The starting design is a nanobody that sits against a helical stretch of the ribosomal protein uL29, using both its CDR3 and one face of its framework.

Target sequence: MEINEIRKLSNEDIKKKIIEDKEELFKNRLAQSSGTLEKPVVLRQLRKEIARLKTVLTEREMDGEK

Starting nanobody: QVQLVETGGGLVQTGGSLRLSCKASGRAFSILRTGWFRQAPGKERDFVAKIDAGDGSTTYADSVKGRFTISRDNASNMVYLLMNNLKPEDTAVYYCAAIALVYDEGGGAYEAAYWGQGTQVTVSS

Structure prediction before any mutation:
């Protein structure tokens, strides 16, 4: 999910997506440790998406939003 | 990675002054925007002030306008919050937060948010 799409979401939906992405990251880390992860790039993609989601929340807080 | 560290908190009397500092350190980053926030016990975190690195524009919460001044030193990656005419209502943990552009190993760049651990400011009667 790109940052422009994220900026259309409510804060509630962003927080939910962060939780979902963290769960998916955990699953893929387990797959990597057991040698079953087919696409290691997914770990980097999930980390970047989580960073984008958190960035939008912080930007909104700096602009006086909730 | 970027780390933010707040310093300068402490105990001060009503009417007094403090200057808070926020130091950003790490590798391969540039700061886009820095903000100060505060959280009193049992309350939500409140916006205090922000400064944009590009044009240097500043924004303040109404409760601190005319009393607080945010500034930056680009050479040192330092951002300051000068707090004058402090009131008991200003008592809180003060946090700095930054939006940074971070450069990865592949030559790409992405925006990320970072928060400090906080510094306590206590204003006594």

Numbering runs sequentially along each chain, not by an antibody scheme. The structures are computed, and every effect on binding is a prediction from scoring modelled interfaces, not a measurement.

The nanobody's R33, F37, F47 and K50 gather around target M62, while its E44, R45 and K50 form salt bridges with target K66, E61 and D63, respectively. CDR3 runs along the helix, with I99 lying over target T55, T58, E59 and M62, and D104 reaching target R44. Just past the loop, W115 rests on target T58 and E61. Each round edits the nanobody and is compared with the template, the best design so far.

The first round makes A97→T and I99→P in CDR3. A97 only grazes target T58 and M62, whereas I99 packs against both, along with T55 and E59. The pair is predicted to weaken binding sharply, and no reliable pose emerges. Proline may distort the loop and threonine may crowd the helix, but their effects cannot be separated.

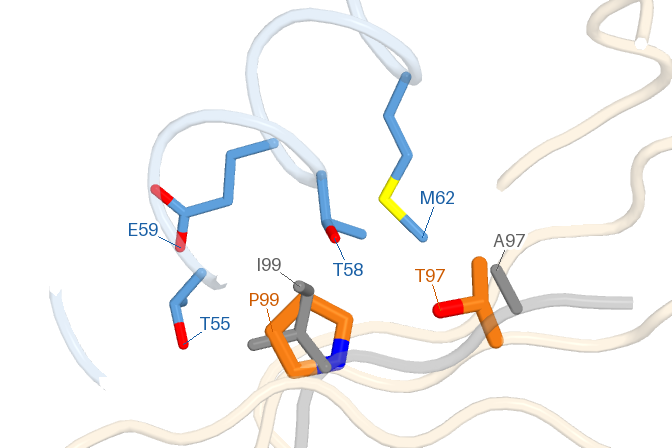
I99→P and A97→T beside target T55, T58, E59 and M62, with old side chains gray, new ones orange and target residues blue. Throughout, dashed lines are the polar contacts of just the one model drawn; the description keeps to bonds found in a majority of the models.

Round two makes G106→Y and G108→S, at two CDR3 glycines with no steady target contact. This design comes out ahead in the prediction and becomes the template. Y106 packs against target R44, S108 brushes K48, and the unedited Y110 now lies against K48. The long stems of arginine and lysine suit aromatic rings, and replacing glycines may also steady the loop.

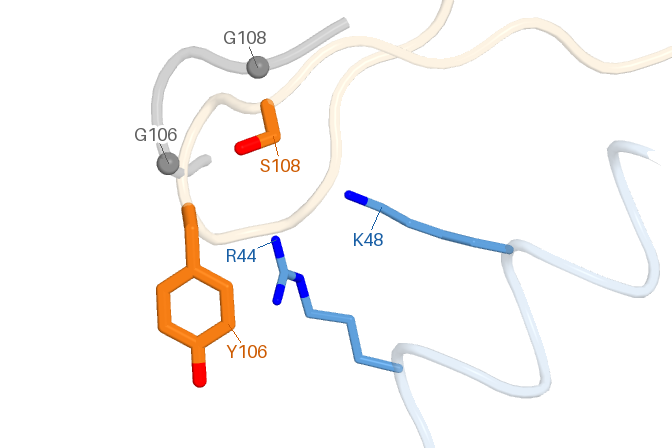
G106→Y and G108→S with target R44 and K48.

Next come I99→V and Y110→K. I99 covers target T55, T58 and E59, and Y110 rests on target K48 and A51. The result is far inferior by the score, with no dependable placement. Valine offers less packing surface, and lysine brings positive charge to an already basic patch; either could contribute.

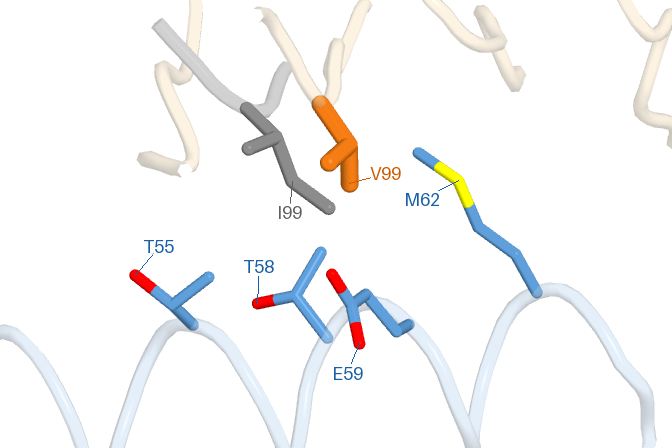
I99→V with target T55, T58, E59 and M62.

Round four pairs K50→V in CDR2 with D104→Y. K50 leans on target M62 and pairs with D63, while D104 bridges to target R44 and K48. The edits are predicted to be very harmful, and the model cannot settle on a pose. Giving up charge pairs at both ends of the site is a plausible cause.

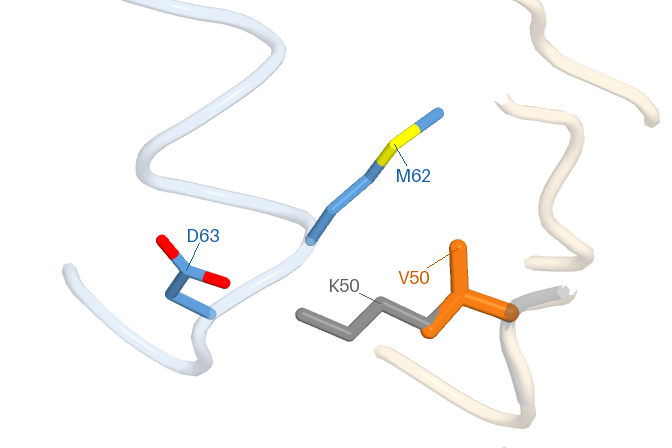
K50→V with target M62 and D63, the variant laid onto the template's pose.

Round five tries Y110→W and A112→L. The tyrosine lies on target K48 and A51, and the alanine lightly touches A51 and T55. The variant comes out behind in the prediction. W110 packs on target K48 and R52 and L112 on A51, but T55 loses both its packing with I99 and its backbone-mediated hydrogen bond with E111. The added bulk may shift the loop along the helix.

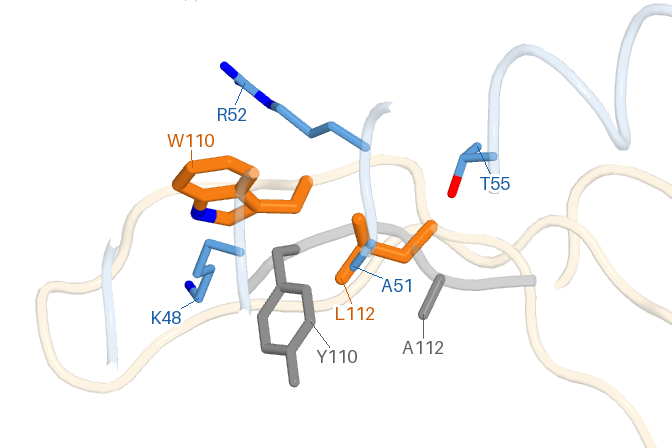
Y110→W and A112→L with target K48, A51, R52 and T55.

In round six the edits are K50→R and A113→L. K50 contacts target M62 and D63; A113 sits against target T58 and shares a backbone hydrogen bond with T55. Predicted binding weakens greatly, leaving no trustworthy pose. Arginine preserves the charge, so crowding by leucine where the backbone approaches the helix is a reasonable suspicion, though arginine's shape could also matter.

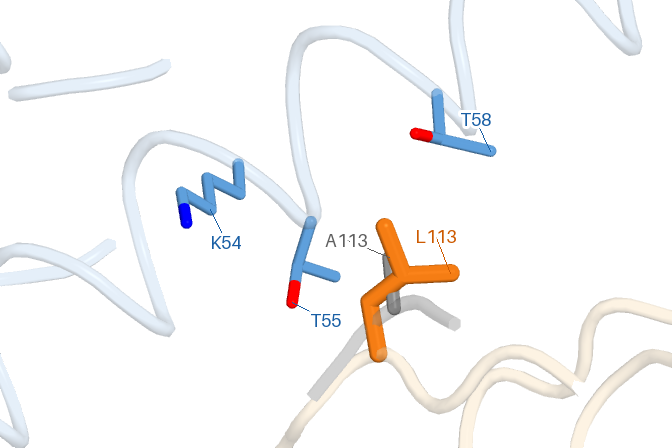
A113→L with target K54, T55 and T58.

Round seven combines G35→T in CDR1, where the glycine just reaches target M62, with I99→Y, over target T55, T58 and E59. It falls far behind in the prediction and yields no convincing complex. Both edits add volume near the center of the interface, where there may be little room.

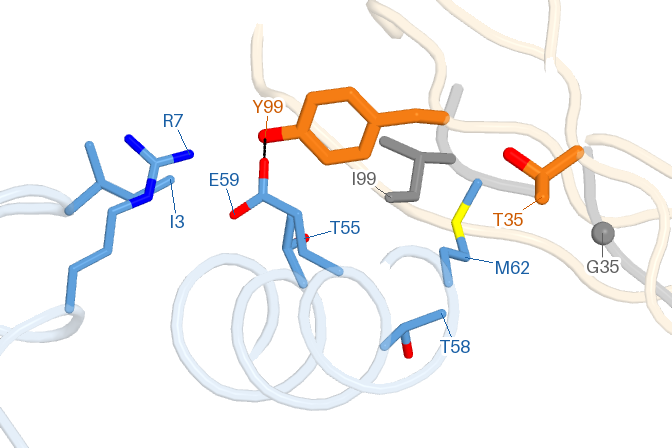
I99→Y and G35→T with target I3, R7, T55, T58, E59 and M62.

Round eight makes G54→A and E111→L. G54, in CDR2, has no steady contact. E111 has a backbone hydrogen bond with target T55 and places its carboxylate near the like-charged E59. The pair is predicted to strengthen binding, and both edits enter the template. L111 keeps the hydrogen bond, and A54 still makes no lasting contact. Relief of repulsion is a tempting but unproven explanation, since the alanine could also act by stiffening CDR2.

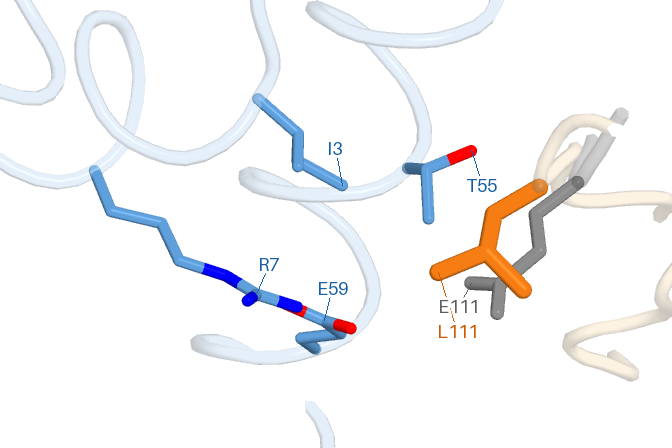
E111→L with target I3, R7, T55 and E59.

Round nine tests Y106→Q, at the contact with target R44, and L111→I, at the backbone bond to target T55. These are predicted to be harmless but no improvement, so the template stays. Q106 both packs against and hydrogen-bonds to R44, and I111 packs on T55. Apparently position 106 can engage the arginine without a ring.

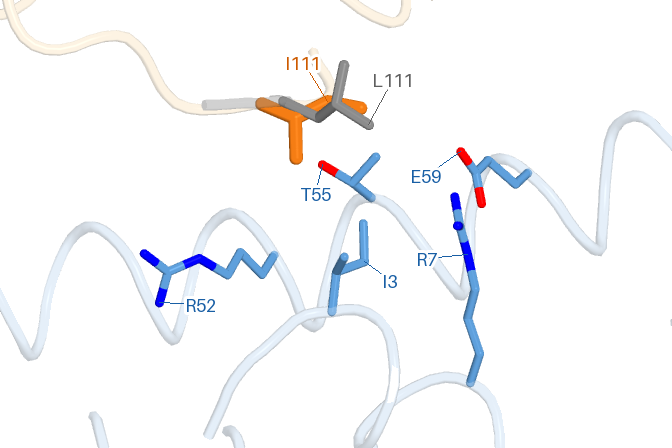
L111→I with target I3, R7, R52, T55 and E59.

Round ten replaces two tyrosines with Y106→W and Y110→E; the first packs on target R44, the second on K48 and A51. The design is inferior by the score. W106 finds no steady partner. E110 gains a salt bridge with target R52, but the D104 bridge to K48 and the L111 bond to T55 disappear. One new charge pair seems not to repay the lost contacts.

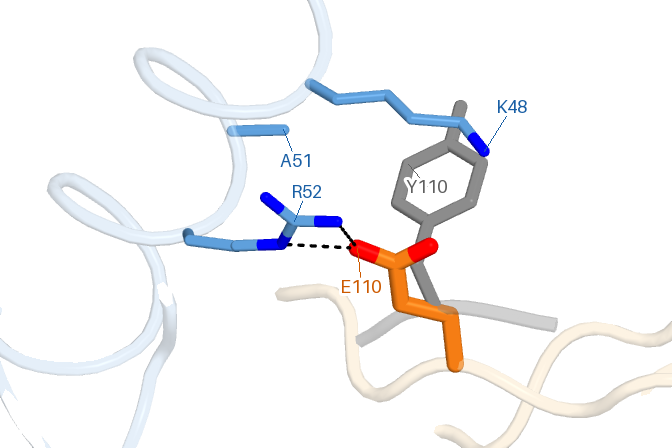
Y110→E with target K48, A51 and R52.

Round eleven brings I99→L and D104→Q. In the template, I99 touches target T58, E59 and M62, and D104 packs and pairs with target K48. The edits are predicted to weaken binding. L99 keeps the same partners, but Q104 loses hold of the target, and Y106 and Y110 let go too. New contacts from R33 to target D63 and L111 to T55 do not compensate. This suggests that the aspartate helps pin that part of CDR3.

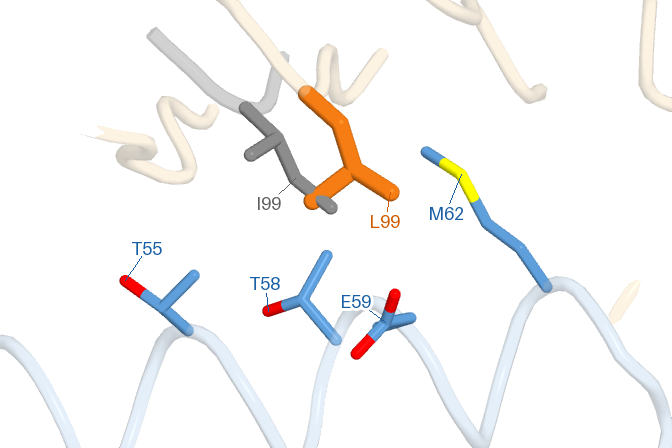
I99→L with target T55, T58, E59 and M62.

Round twelve makes L111→D and A112→D. L111 has the backbone bond with target T55, and A112 skims A51 and T55. The variant is superior by the score and becomes the template. D111 retains the bond, while D112 packs on target A51 and forms a salt bridge with K54. E105 also pairs with target R47, and A113 packs on K54, although K50 and I99 each lose a contact with M62 and A113 loses its bond to T55. A better charge match to the basic helix probably explains the gain. Evidently an acid at 111 is acceptable in this setting.

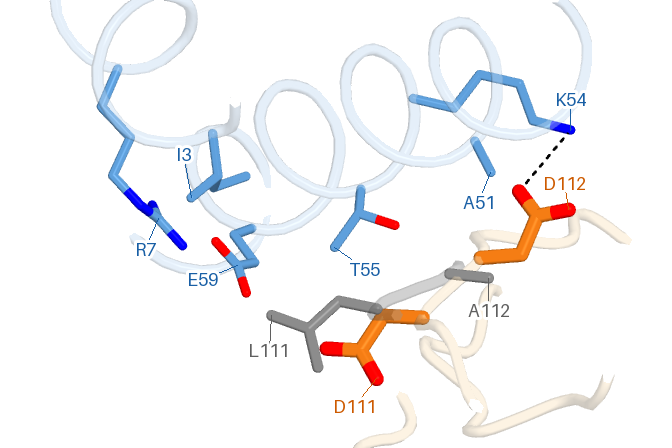
L111→D and A112→D with target I3, R7, A51, K54, T55 and E59.

Round thirteen tries Y110→F, on target K48 and A51, with D111→E, at the backbone bond to T55. The prediction is about level, and neither edit is kept. F110 packs as tyrosine did, suggesting that the hydroxyl is dispensable. E111 again lies near target E59 without an evident penalty, so repulsion alone is a doubtful explanation for round eight.

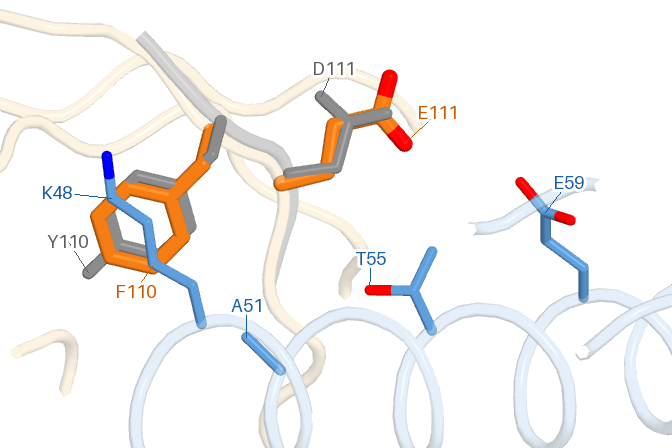
D111→E and Y110→F with target K48, A51, T55 and E59.

Round fourteen makes E105→I and D112→Y. E105 pairs with target R47, and D112 pairs with K54 while touching A51. The combination is predicted to be strongly harmful. I105 has no steady contact and Y112 keeps only the A51 packing. D104 also releases target K48 and I99 leaves T55, although K50 and A113 regain hydrogen bonds with M62 and T55. The loss of three salt bridges is the likeliest cause.

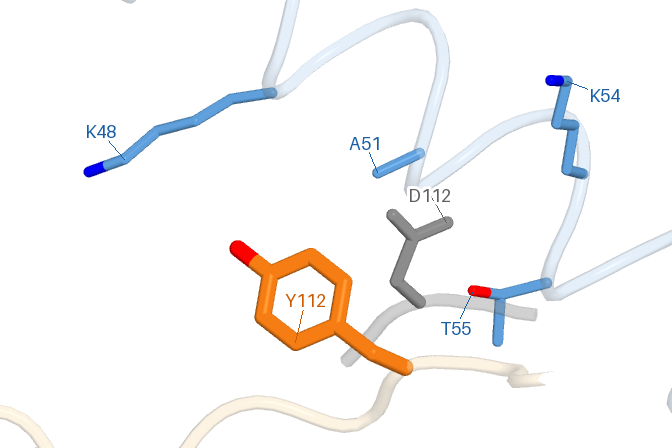
D112→Y with target K48, A51, K54 and T55.

Round fifteen pairs T34→N in CDR1, at the edge of target M62, with I99→V, over target T55, T58 and E59. It comes out behind in the prediction. N34 remains a marginal contact, V99 now only grazes its three partners, and W115 comes off target E61, while D112 gains a backbone bond with T55. Valine, one carbon shorter, seems to underfill the space.

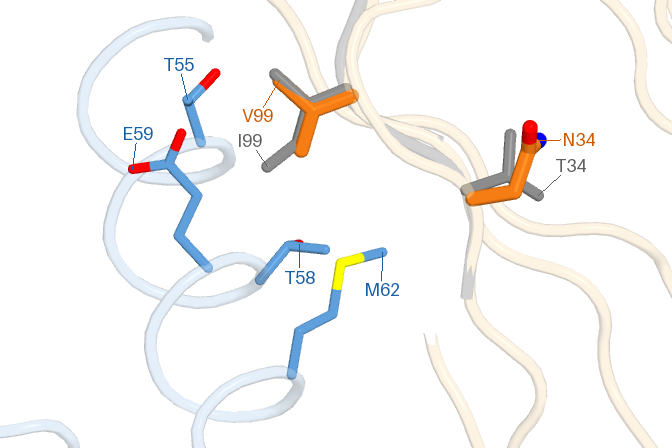
I99→V and T34→N with target T55, T58, E59 and M62.

Round sixteen combines I99→L with A113→T. I99 covers target T55, T58 and E59; A113 nestles against target K54 and T58, with a backbone bond to K54. The result is much inferior by the score, with no reliable pose. Leucine kept its contacts in round eleven, so suspicion falls on the branched threonine, again pointing to limited room at 113.

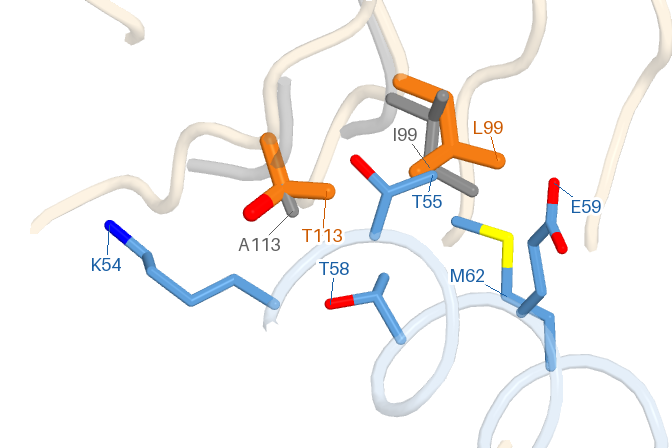
I99→L and A113→T with target K54, T55, T58, E59 and M62.

Round seventeen makes Y106→E and D112→W, replacing the ring on target R44 and the acid on target A51 and K54. The pair is predicted to weaken binding severely, and no credible pose is found. Glutamate might have suited the arginine, but tryptophan removes a salt bridge and adds bulk where leucine and tyrosine also accompanied losses.

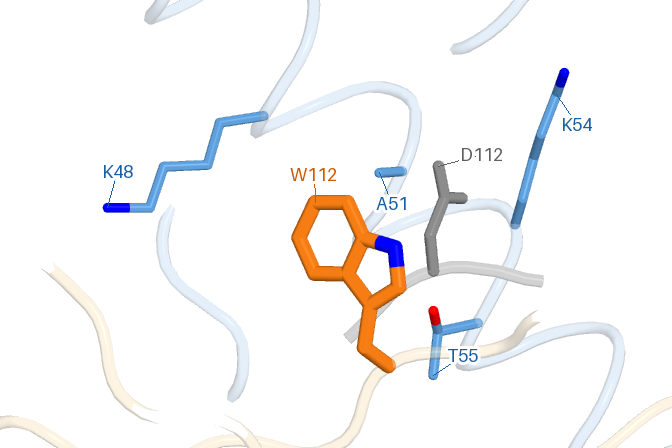
D112→W with target K48, A51, K54 and T55.

The best design overall is the template from round twelve, which differs from the start by G54→A, G106→Y, G108→S, E111→D and A112→D. It comes out far ahead of the start in the prediction, with a moderately confident interface.

Final nanobody: QVQLVETGGGLVQTGGSLRLSCKASGRAFSILRTGWFRQAPGKERDFVAKIDAADGSTTYADSVKGRFTISRDNASNMVYLLMNNLKPEDTAVYYCAAIALVYDEYGSAYDDAYWGQGTQVTVSS

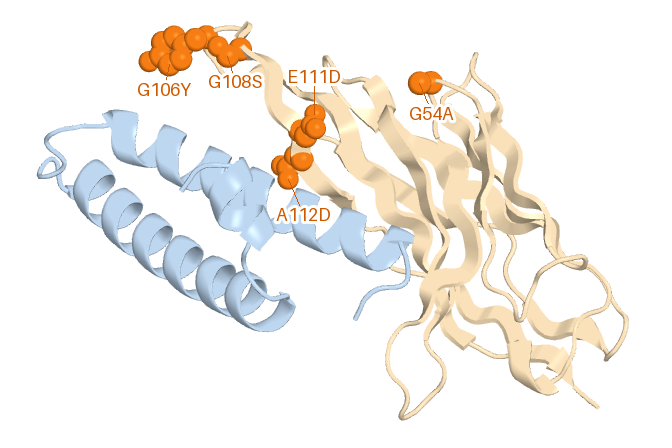
The final complex, with the target pale blue, the nanobody pale orange and side chains that differ from the start as orange spheres.

Against this target, the predictions favor a CDR3 that meets the basic stretch of helix with acids: D104 for target K48, E105 for R47 and D112 for K54. Between them, a single aromatic ring at 110 suits target K48 and A51, and tyrosine or glutamine at 106 suits R44. Position 111 tolerates both acidic and aliphatic side chains. Around target T55 and T58 the fit looks tight, favoring isoleucine at 99 and alanine at 113, with W115 alongside. The far end is held by the nanobody's R33, F37, F47 and K50 around target M62, and by salt bridges from its R45, K50 and D46 to target E61, D63 and K66; of these residues, only K50 was varied.

The predictions argue against removing the salt bridges, enlarging 113, putting bulky hydrophobic groups at 112, placing a charge at 110, or reshaping 99. Because every round changes two residues, these preferences are inferences from pairs, and whether any of the designs really binds remains unknown.